# Refining an antibody Fv against ribosomal protein L7

The target was the 50S ribosomal protein L7 of Lactobacillus, possibly a single domain of it. Its binding site comprised an exposed loop and neighbouring helices, where hydrophobic side chains lay among charged and polar ones.

Target sequence: MHNRKKIINFLGLIQRAGKIVSGTDLVVSSIKTGKVKLVIIASDLSKATRQEIEALAQKKGLPIIDEFSELEISQAIGKTRKVLAVSDLGFSKAIQKKLNEGV

Starting Fv: VH: EVQLLESGGRLVQPGGSLTLSCAASGFDISNFSLSWLRQAPGKGLEWVSGIINYLDSTYYAASVKGRFTISRDNSKNTLYLQMNSLTADDTAVYYCAKVSLFVRDLGNFDYWGQGTLVTVSS VL: DIQMTQSPSTLSASVGDRVNITCRASQSIGNNLAWYQQKPGKAPKFLMYKASRLATGVPSRFSGSGSGTEFTLTISSLQPDDFATYYCQHSNPKPITFGQGTKVEIK

Predicted complex (target, then binder):
Amino acid sequence: MHNRKKIINFLGLIQRAGKIVSGTDLVVSSIKTGKVKLVIIASDLSKATRQEIEALAQKKGLPIIDEFSELEISQAIGKTRKVLAVSDLGFSKAIQKKLNEGV
Amino acid sequence: EVQLLESGGRLVQPGGSLTLSCAASGFDISNFSLSWLRQAPGKGLEWVSGIINYLDSTYYAASVKGRFTISRDNSKNTLYLQMNSLTADDTAVYYCAKVSLFVRDLGNFDYWGQGTLVTVSS
Amino acid sequence: DIQMTQSPSTLSASVGDRVNITCRASQSIGNNLAWYQQKPGKAPKFLMYKASRLATGVPSRFSGSGSGTEFTLTISSLQPDDFATYYCQHSNPKPITFGQGTKVEIK
């Protein structure tokens, strides 16, 4: 659990590097064009929106992280957001590594 | 749609070698951890080997370590298992499998191929 | 290594029965438990993860419970399609291990 702060800070780094797409509409369009390497959805996302994103990610075979609340995601990138995408494979691997650290 | 298709299983003699292939479609294998699993006739499931996508690393069950090598070719979207020094205990249907969409653990295998039979017999 | 022990090994049941399958881990695994369904001659099918979360497309008659070392898969009203072998599996920590399987067959 101490890793949550490290992951939130790392999302901020990825955002500053220009490798985060944020907002439901932009993420959906980015998934469809094949530019996405990882999807991040708020743990408290509405059922309807979650189902839409999950179906699209399933169709495109994309991994999902759903461990963080809308509040935590929004704090990480400095914007009120509930859906993110990572567009860079290296950052995608790095955040997955951090999520599973200590396991 | 996600699909995995194993090939290369056949009859081999003890001490022989064999390479299995797993062609993936409907997803980019570079985005996921992947594994080989096996099931001896009439027996349960056994995990054999895996690639951890986010560590760029491979890992093996003790029963195959040093004899088997897992690898992938991202440009062909294909996973491989090189099997050396085969024994009768390696006779099984071999499956390749993809770790699920929800990134947490290395072993939530949401899609499996149909399997390929390897028989090690004199 | 963590040993996964399933009980019973074989279960005879009729359509409509409530079925419970138990899986026990030799050490605590939190909720890091998956269930698979396998029919003869077919690949395993992903059924459940995180002990209680249904995989996509799995009927609601399937449910799961437990944490730590003791886990249960429940089928609330057995259907003809549910006669199969069920495996539990942990993935944390490594290595990945499966239970020995529970065969659910027609009484």
């Amino acid at each position: 659990m101490h890793n949550r702060k490290k992951i939130i800070n790392f999302l901020g780094l990825i955002q500053r590097a220009g490798k985060i797409v944020s907002g439901t509409d932009l993420v959906v369009s980015s998934i469809k064009t094949g530019k996405v390497k990882l999807v991040i959805i708020a743990s408290d996302l509405s059922k309807a929106t979650r189902q839409e994103i999950e179906a699209l990610a399933q169709k495109k075979g994309l991994p999902i992280i759903d461990e963080f609340s809308e509040l935590e995601i929004s704090q990480a990138i400095g914007k009120t957001r509930k859906v993110l995408a990572v567009s860079d494979l290296g950052f995608s691997k790095a955040i997955q590594k951090k999520l599973n650290e200590g396991v | 749609e996600v699909q995995l298709l194993e090939s290369g299983g056949r009859l081999v003699q003890p001490g022989g070698s064999l390479t299995l292939s797993c062609a993936a479609s409907g997803f980019d294998i570079s985005n996921f951890s992947l594994s080989w699993l096996r099931q001896a006739p009439g027996k349960g499931l056994e995990w054999v080997s895996g690639i951890i996508n986010y560590l760029d690393s491979t890992y093996y069950a003790a029963s195959v370590k040093g004899r088997f090598t897992i690898s992938r070719d991202n440009s062909k979207n294909t996973l491989y298992l090189q099997m050396n020094s085969l024994t009768a205990d390696d006779t099984a249907v071999y499956y390749c499998a993809k770790v699920s969409l929800f990134v947490r653990d290395l072993g939530n295998f949401d899609y499996w191929g149909q399997g390929t039979l390897v028989t090690v017999s004199s | 290594d963590i040993q996964m022990t399933q009980s019973p090994s074989t279960l005879s049941a009729s359509v409509g029965d409530r079925v419970n399958i138990t899986c026990r881990a030799s050490q605590s695994i939190g909720n890091n438990l998956a269930w698979y369904q396998q029919k003869p001659g077919k690949a395993p099918k992903f059924l459940m993860y995180k002990a209680s979360r249904l995989a996509t497309g799995v009927p609601s008659r399937f449910s799961g419970s437990g944490s730590g070392t003791e886990f249960t898969l429940t089928i609330s009203s057995l259907q003809p399609d549910d006669f199969a072998t069920y495996y539990c599996q942990h993935s944390n920590p490594k290595p990945i291990t499966f239970g020995q399987g529970t065969k659910v067959e027609i009484k």

Residues are numbered sequentially along each chain, not by an antibody convention. Each step mutated the best design so far, called the parent sequence. Every structure, gain, loss and neutral result below was computed rather than measured.

## Step 1. Heavy-chain p.Arg104Pro / light-chain p.Lys50Phe

Heavy-chain Arg104, in CDR-H3, formed a salt bridge with target Glu67, which light-chain Lys50 in CDR-L2 only grazed. The pair of mutations was predicted to be harmless but no improvement, so the parent sequence stayed.

The Fv shifted, setting heavy-chain Pro104 against target Leu99, while light-chain Phe50 brushed target Asp66. A new hydrogen bond from light-chain Tyr49 to target Arg50 may have helped offset the lost salt bridge.

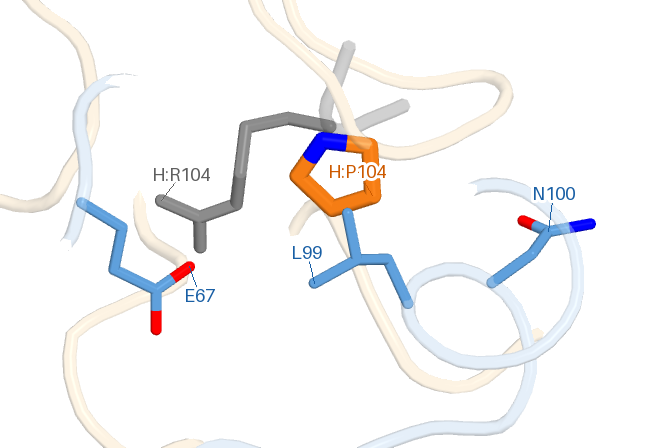
Heavy-chain p.Arg104Pro, with the old side chain gray, the new one orange, and target Glu67, Leu99 and Asn100 blue. These views use one predicted model apiece and draw its polar contacts as dashes; the text goes by what most predictions agree on, which may be fewer bonds.

## Step 2. Heavy-chain p.Phe32Tyr / light-chain p.Arg53Thr

Heavy-chain Phe32, in CDR-H1, rested on target Gly61, Leu62 and Pro63. Light-chain Arg53, in CDR-L2, paired with target Asp66 but lay near the like-charged target Arg50. Predicted affinity was lower with the mutations.

The tyrosine retained only target Gly61, and the threonine made no lasting contact. Relief of charge repulsion apparently did not repay these losses, although light-chain Lys50 took over the salt bridge.

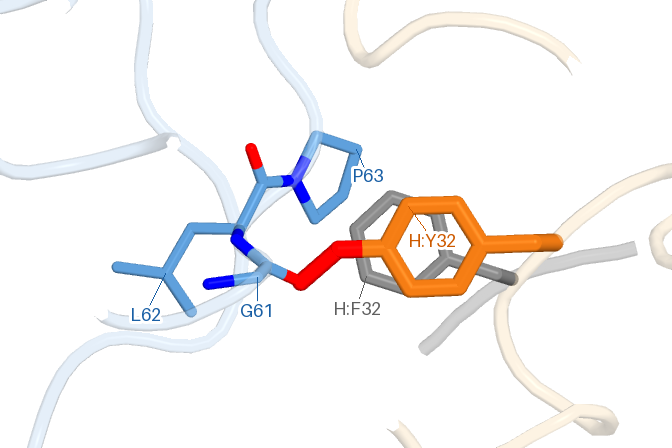
Heavy-chain p.Phe32Tyr beside target Gly61, Leu62 and Pro63.

## Step 3. Heavy-chain p.Leu101Val/p.Phe102Tyr

In CDR-H3, Leu101 touched target Ala57, Gln58, Leu62 and Ile64, and its backbone hydrogen-bonded to that of Ile64. Its neighbour Phe102 lay against target Glu54, Ile64 and Asp66. Together the mutations were predicted to stabilize the complex greatly, and both entered the parent sequence.

Valine kept the backbone bond and all the packing except that on target Leu62. Tyrosine preserved the ring contacts and added hydrogen bonds to target Arg50 and Glu54. Elsewhere, heavy-chain Asn53 bonded to target Gln96 and light-chain Tyr49 to target Glu54, while heavy-chain Arg104 lost its salt bridge. The hydroxyl probably suited this charged patch, and the compact valine may have eased the fit, but their contributions were not separated.

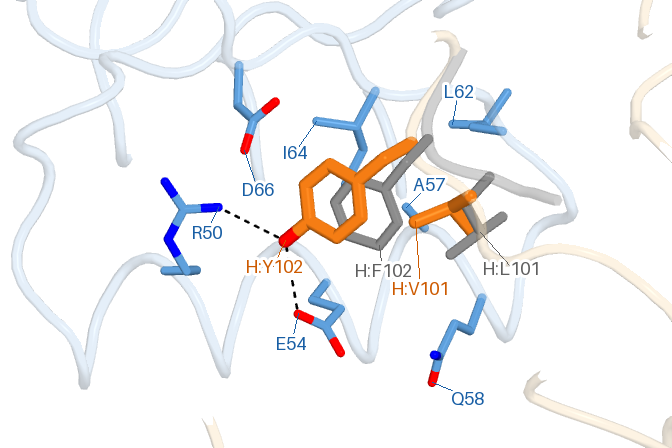
Heavy-chain p.Leu101Val/p.Phe102Tyr among target Arg50, Glu54, Ala57, Gln58, Ile64 and Asp66.

## Step 4. Heavy-chain p.Phe32Tyr

In the new parent sequence, heavy-chain Phe32 leaned on target Gly61. Tested alone, tyrosine was predicted to be harmful.

Its ring held that contact, and it gained a hydrogen bond to the backbone of target Gln58. However, heavy-chain Asn53 lost target Gln96, and heavy-chain Tyr54 lost target Lys93. Accommodating the hydroxyl may have cost more in CDR-H2 than it earned locally.

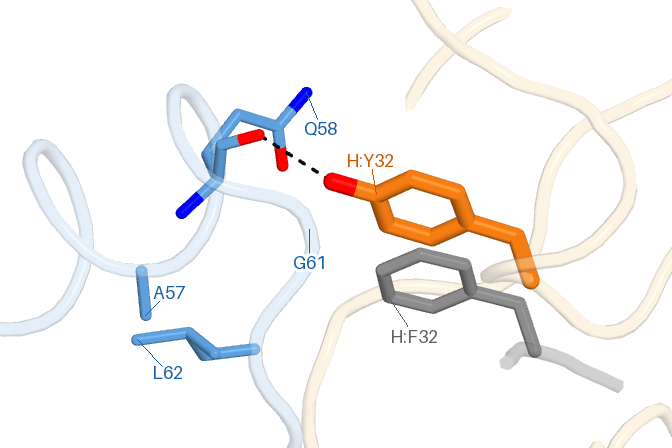
Heavy-chain p.Phe32Tyr with target Ala57, Gln58, Gly61 and Leu62.

## Step 5. Light-chain p.Tyr49His/p.Thr56Asn

Framework Tyr49 hydrogen-bonded to target Glu54, whereas Thr56 in CDR-L2 merely skimmed target Glu54 and Gln58. Replacing them lowered predicted affinity.

Histidine made no steady contact, and asparagine remained peripheral, near target Gln51 and Glu54. The shorter histidine probably could not span the gap that tyrosine had bridged.

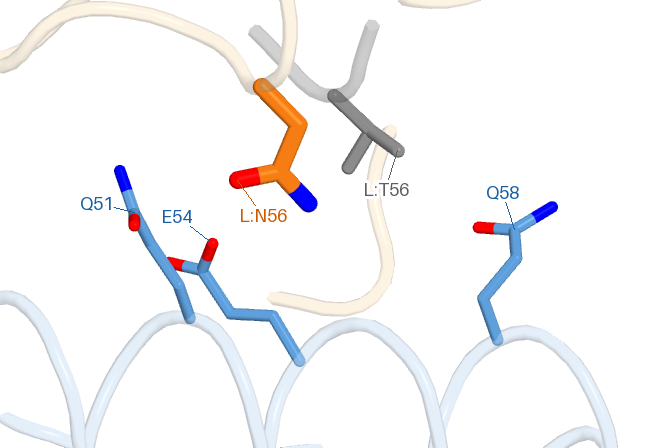
Light-chain p.Thr56Asn near target Gln51, Glu54 and Gln58.

## Step 6. Heavy-chain p.Tyr102Phe / light-chain p.Arg53Lys

Heavy-chain Tyr102 hydrogen-bonded to target Arg50 and Glu54, and light-chain Arg53 lay against that same arginine. These conservative mutations were predicted to destabilize the complex severely.

Phenylalanine still packed but could not make the hydroxyl's bonds, and light-chain Tyr49 also released target Glu54. Lysine kept the unfavorable charge without the packing. The result suggested an important role for the hydroxyl, though the lysine may have shared the blame.

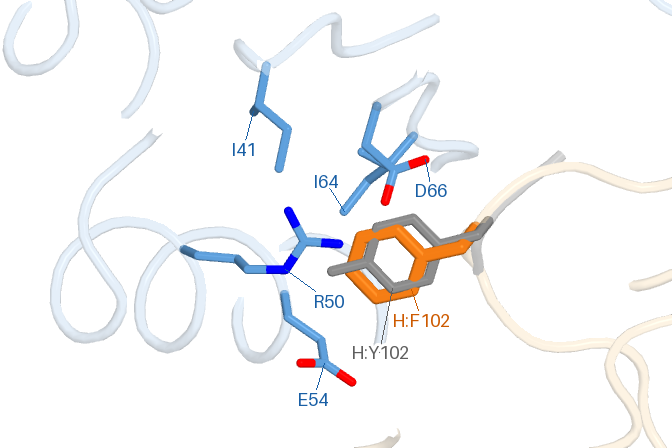
Heavy-chain p.Tyr102Phe among target Ile41, Arg50, Glu54, Ile64 and Asp66.

## Step 7. Heavy-chain p.Asn53Thr/p.Val101Trp

Asn53, in CDR-H2, hydrogen-bonded to target Gln96, while heavy-chain Val101 nestled against target Ala57, Gln58 and Ile64. The variant's predicted affinity was much lower.

Threonine scarcely reached target Gln96. Tryptophan kept the backbone bond but exchanged target Ala57 for Glu54, suggesting that it was too large to sit where valine had.

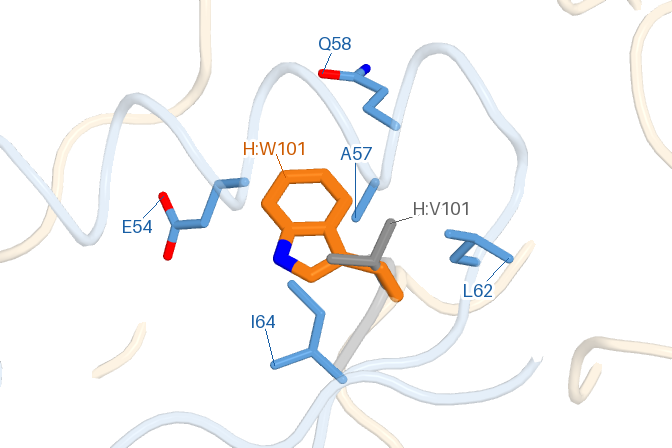
Heavy-chain p.Val101Trp with target Glu54, Ala57, Gln58, Leu62 and Ile64.

## Step 8. Heavy-chain p.Tyr54Phe/p.Tyr102His

Tyr54, in CDR-H2, lay along target Lys93 and Gln96. Heavy-chain Tyr102 combined ring packing with bonds to target Arg50 and Glu54. The double mutation was predicted to be very harmful.

Phenylalanine preserved its predecessor's contacts. Histidine bonded to target Glu54 and Asp66 but not Arg50, which also lost its packing with light-chain Arg53. Disengagement from the target arginine was therefore a plausible cause.

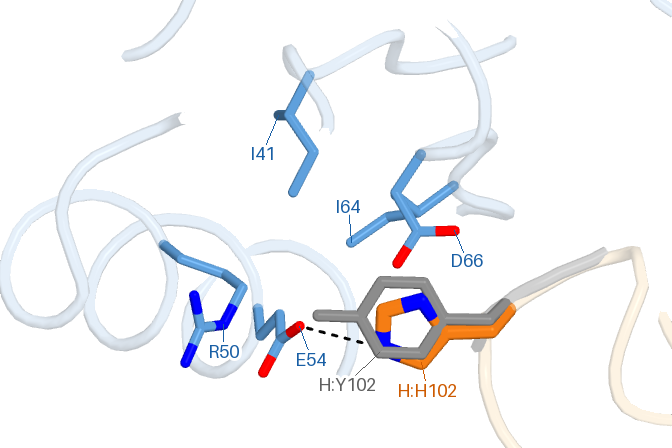
Heavy-chain p.Tyr102His beside target Arg50, Glu54, Ile64 and Asp66.

## Step 9. Heavy-chain p.Leu55Asp/p.Val101Leu

Leu55, in CDR-H2, touched target Lys97 and Asn100, and heavy-chain Val101 met target Ala57, Gln58 and Ile64. Predicted affinity fell sharply.

Aspartate hardly reached target Lys97 despite their opposite charges. The restored leucine had the same partners as valine, so its contacts revealed no defect. Lost packing at heavy-chain position 55, and between light-chain Arg53 and target Arg50, may have contributed.

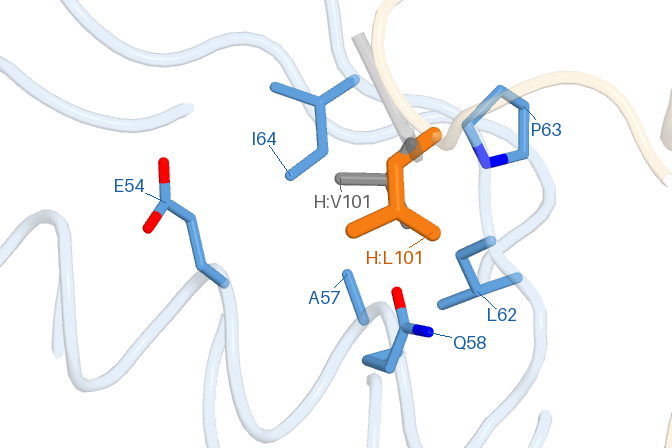
Heavy-chain p.Val101Leu with target Ala57, Gln58, Leu62 and Ile64.

## Step 10. Heavy-chain p.Val101Ile/p.Arg104Asn

Heavy-chain Val101 sat against target Ala57, Gln58 and Ile64. Heavy-chain Arg104 lay across target Glu67 and Leu99, bonding to the latter's backbone. Strong destabilization was predicted for the pair.

Isoleucine lost target Ala57, and asparagine bonded to target Asp66 and Glu67 instead of Leu99. Even one extra carbon may have spoiled the valine's fit, although losing arginine's reach was an equally possible cause.

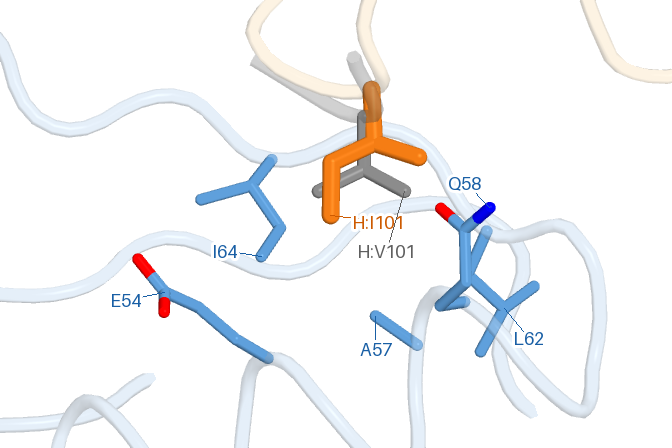
Heavy-chain p.Val101Ile near target Glu54, Ala57, Gln58 and Ile64.

## Step 11. Heavy-chain p.Asn53Trp

This mutation alone replaced the asparagine that hydrogen-bonded to target Gln96. It was predicted to be harmful.

Tryptophan spread over target Lys93 and Gln96 without making the bond, and other contacts were unchanged. A small polar partner thus seemed more valuable here than added surface.

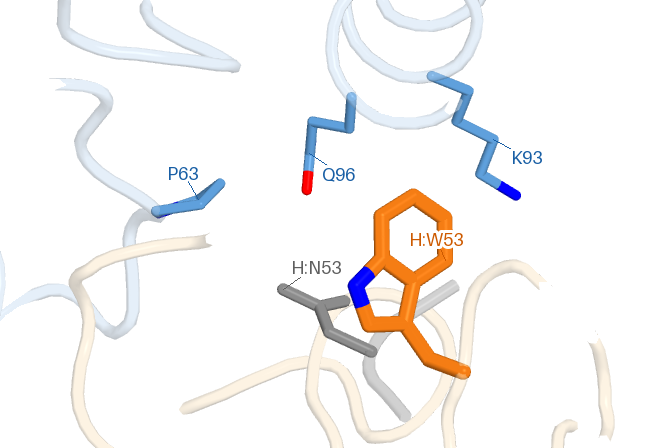
Heavy-chain p.Asn53Trp beside target Pro63, Lys93 and Gln96.

## Step 12. Heavy-chain p.Asn53Trp/p.Val101Tyr

The same replacement opposite target Gln96 was combined with mutation of the valine facing target Ala57, Gln58 and Ile64. Predicted affinity was far lower than for the parent sequence.

Tryptophan behaved as before, and tyrosine traded target Ala57 for Glu54. Because the penalty exceeded that in step 11, bulk at heavy-chain position 101 probably carried a cost of its own.

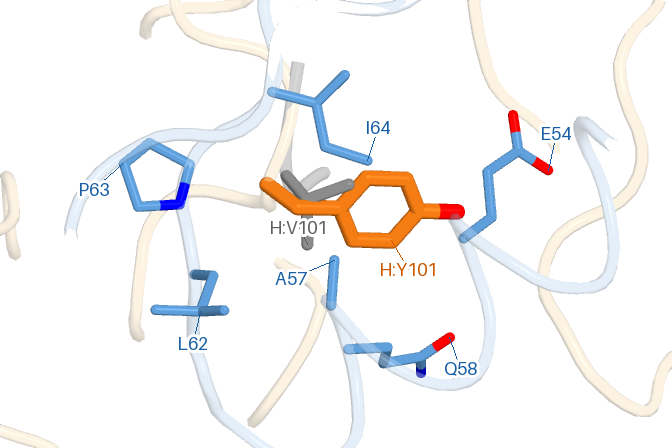
Heavy-chain p.Val101Tyr among target Glu54, Ala57, Gln58 and Ile64.

## Step 13. Heavy-chain p.Asn31Ile/p.Tyr102Leu

Asn31, in CDR-H1, only grazed target Gly61, whereas heavy-chain Tyr102 engaged target Arg50, Glu54, Ile64 and Asp66. The mutations were predicted to destabilize the complex greatly.

Isoleucine made only glancing contacts. Leucine retained target Ile64 and Asp66 but lost Arg50 and Glu54, again suggesting that hydrophobic packing alone could not replace tyrosine.

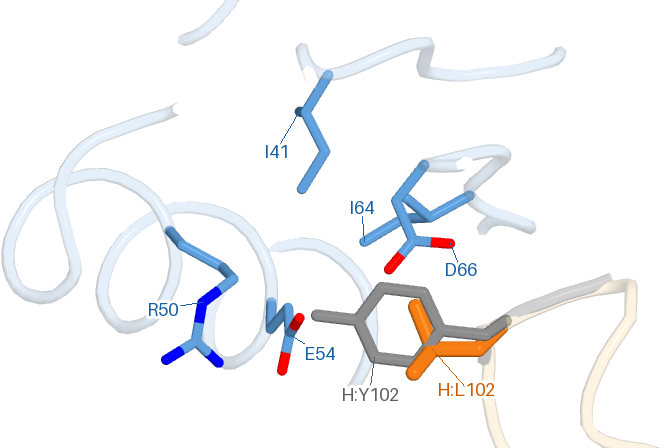
Heavy-chain p.Tyr102Leu with target Arg50, Glu54, Ile64 and Asp66.

## Step 14. Heavy-chain p.Asn31Val / light-chain p.Asn92Lys

Heavy-chain Asn31 brushed target Gly61, and light-chain Asn92, in CDR-L3, had no stable target partner. The combination was predicted to be helpful and was carried forward.

Valine settled on target Pro63, a plausible hydrophobic match, and heavy-chain Asn53 gained a bond to target Asn100. Lysine made no steady contact, so valine offered the simpler explanation, but an indirect effect of the added charge was not excluded.

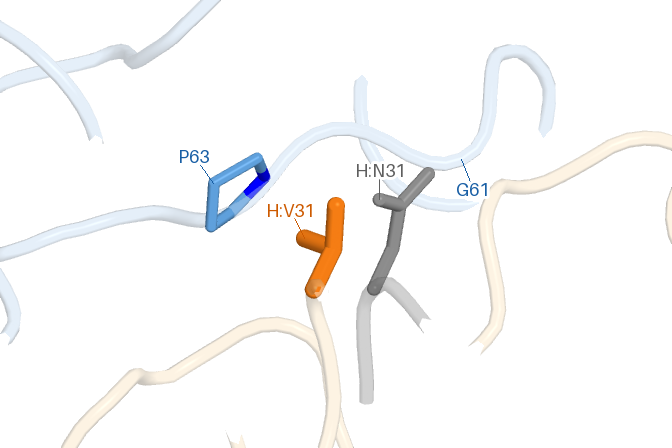
Heavy-chain p.Asn31Val beside target Gly61 and Pro63.

## Step 15. Heavy-chain p.Val31Lys

The newly installed valine, resting on target Pro63, was exchanged for lysine. Predicted affinity declined.

Lysine lay against target Gly61 instead, the Fv shifted, and heavy-chain Phe32 lost target Leu62 and Pro63. Despite new hydrogen bonds elsewhere, a long charged side chain appeared to suit this nonpolar stretch less well.

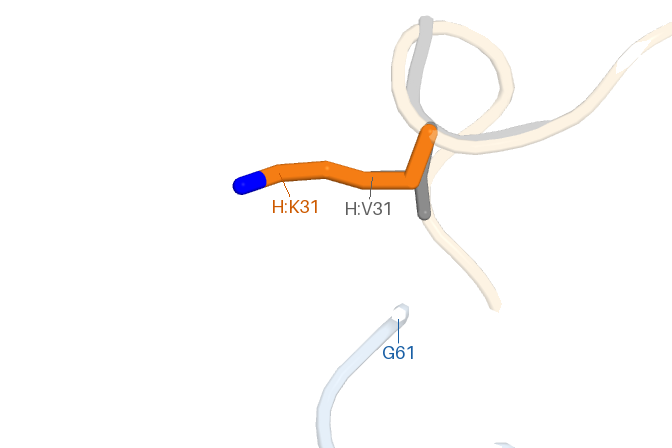
Heavy-chain p.Val31Lys near target Gly61, with the old binder superimposed on the new pose.

## Step 16. Light-chain p.Lys94Phe

Lys94, in CDR-L3, had no persistent contact with the target. With phenylalanine, predicted affinity was higher, and the variant became the parent sequence.

The ring met Val103, the last residue of the target sequence, whose backbone gained a hydrogen bond from heavy-chain Tyr59. Although some contacts elsewhere lapsed, a hydrophobic partner probably helped secure the target's tail.

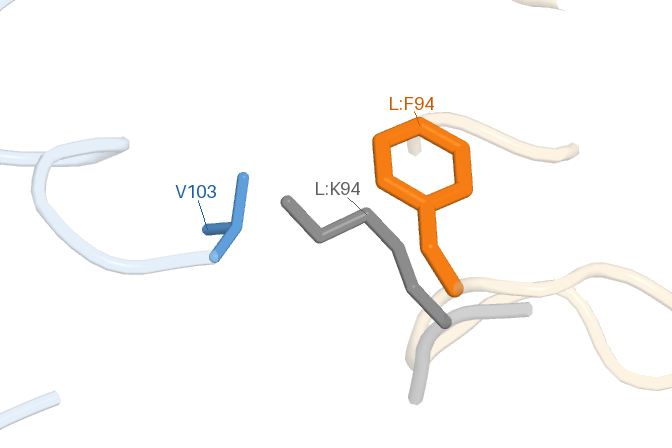
Light-chain p.Lys94Phe near target Val103, with the old binder superimposed on the new pose.

## Step 17. Heavy-chain p.Tyr59Asn

Tyr59, in CDR-H2, both touched target Val103 and bonded to its backbone. The mutation was predicted to be essentially neutral and was not adopted.

Asparagine lost both interactions, suggesting that they contributed little net stability. A hydrogen bond can be worth little when water offers a comparable partner.

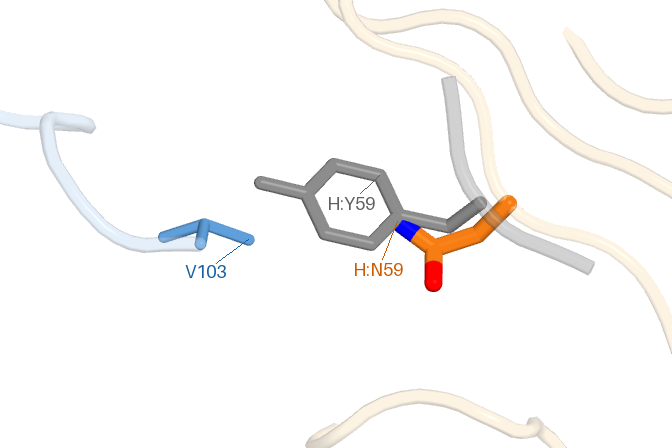
Heavy-chain p.Tyr59Asn beside target Val103.

## Step 18. Heavy-chain p.Leu55Asp/p.Arg104Thr

Heavy-chain Leu55 now covered target Lys97, Asn100 and Glu101. Heavy-chain Arg104 lay on target Glu67 and Leu99, bonding to the Leu99 backbone and to target Asn100. The pair was predicted to destabilize the complex and was discarded.

Aspartate again barely reached target Lys97. Threonine bonded to target Glu67 in place of arginine's partners, and heavy-chain Val103 lost target Ile65 and Leu99. Reduced hydrophobic packing probably outweighed the new polar contacts.

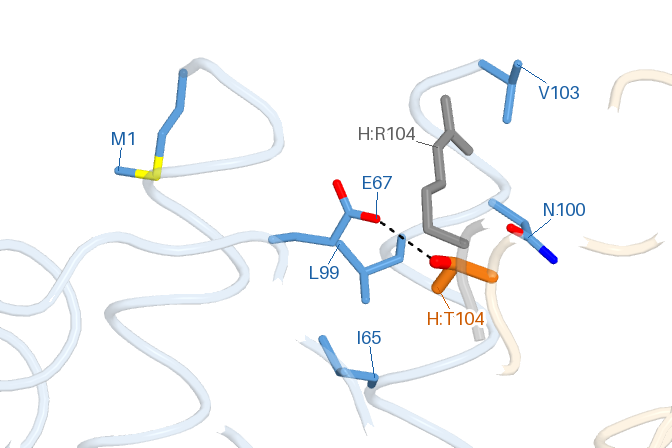
Heavy-chain p.Arg104Thr among target Ile65, Glu67, Leu99 and Asn100.

## The final design and what the target favors

The best design came from step 16 and carried heavy-chain p.Asn31Val/p.Leu101Val/p.Phe102Tyr with light-chain p.Asn92Lys/p.Lys94Phe. Its predicted affinity was far higher than that of the starting Fv, and its interface was modelled with confidence.

Final Fv: VH: EVQLLESGGRLVQPGGSLTLSCAASGFDISVFSLSWLRQAPGKGLEWVSGIINYLDSTYYAASVKGRFTISRDNSKNTLYLQMNSLTADDTAVYYCAKVSVYVRDLGNFDYWGQGTLVTVSS VL: DIQMTQSPSTLSASVGDRVNITCRASQSIGNNLAWYQQKPGKAPKFLMYKASRLATGVPSRFSGSGSGTEFTLTISSLQPDDFATYYCQHSKPFPITFGQGTKVEIK

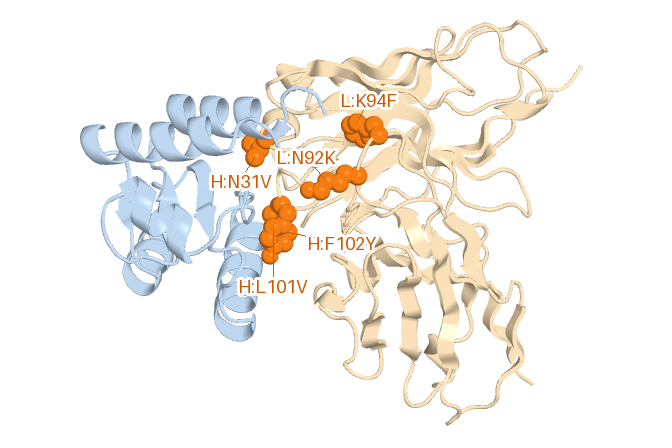
The final complex, with the target pale blue, the binder pale orange and side chains that differ from the start as orange spheres.

The predictions favored an interface centred on CDR-H3, where the backbones of heavy-chain Val101 and Val103 bonded to that of target Ile64. They favored a compact valine at heavy-chain position 101, beside target Ala57, and tyrosine at 102, with its ring on target Ile64 and its hydroxyl toward target Glu54 and Arg50. Every later replacement of either fared much worse, though always alongside another mutation.

Around this core, the preferred heavy-chain residues were a small hydrophobic one at 31 against target Pro63, phenylalanine at 32, asparagine at 53 to bond with target Gln96, and leucine at 55 against target Lys97. On the light chain, the predictions favored Phe94 against the target's tail and, less certainly, Tyr49 and Arg53 beside its charged patch. Heavy-chain Tyr59 appeared dispensable, and the roles of heavy-chain Arg104 and light-chain Lys92 were never isolated.

The heavy-chain changes to avoid, by these predictions, were extra bulk at 53 or 101, loss of the tyrosine at 102, an added hydroxyl at 32, and charged residues in place of the hydrophobic contacts at 31 and 55.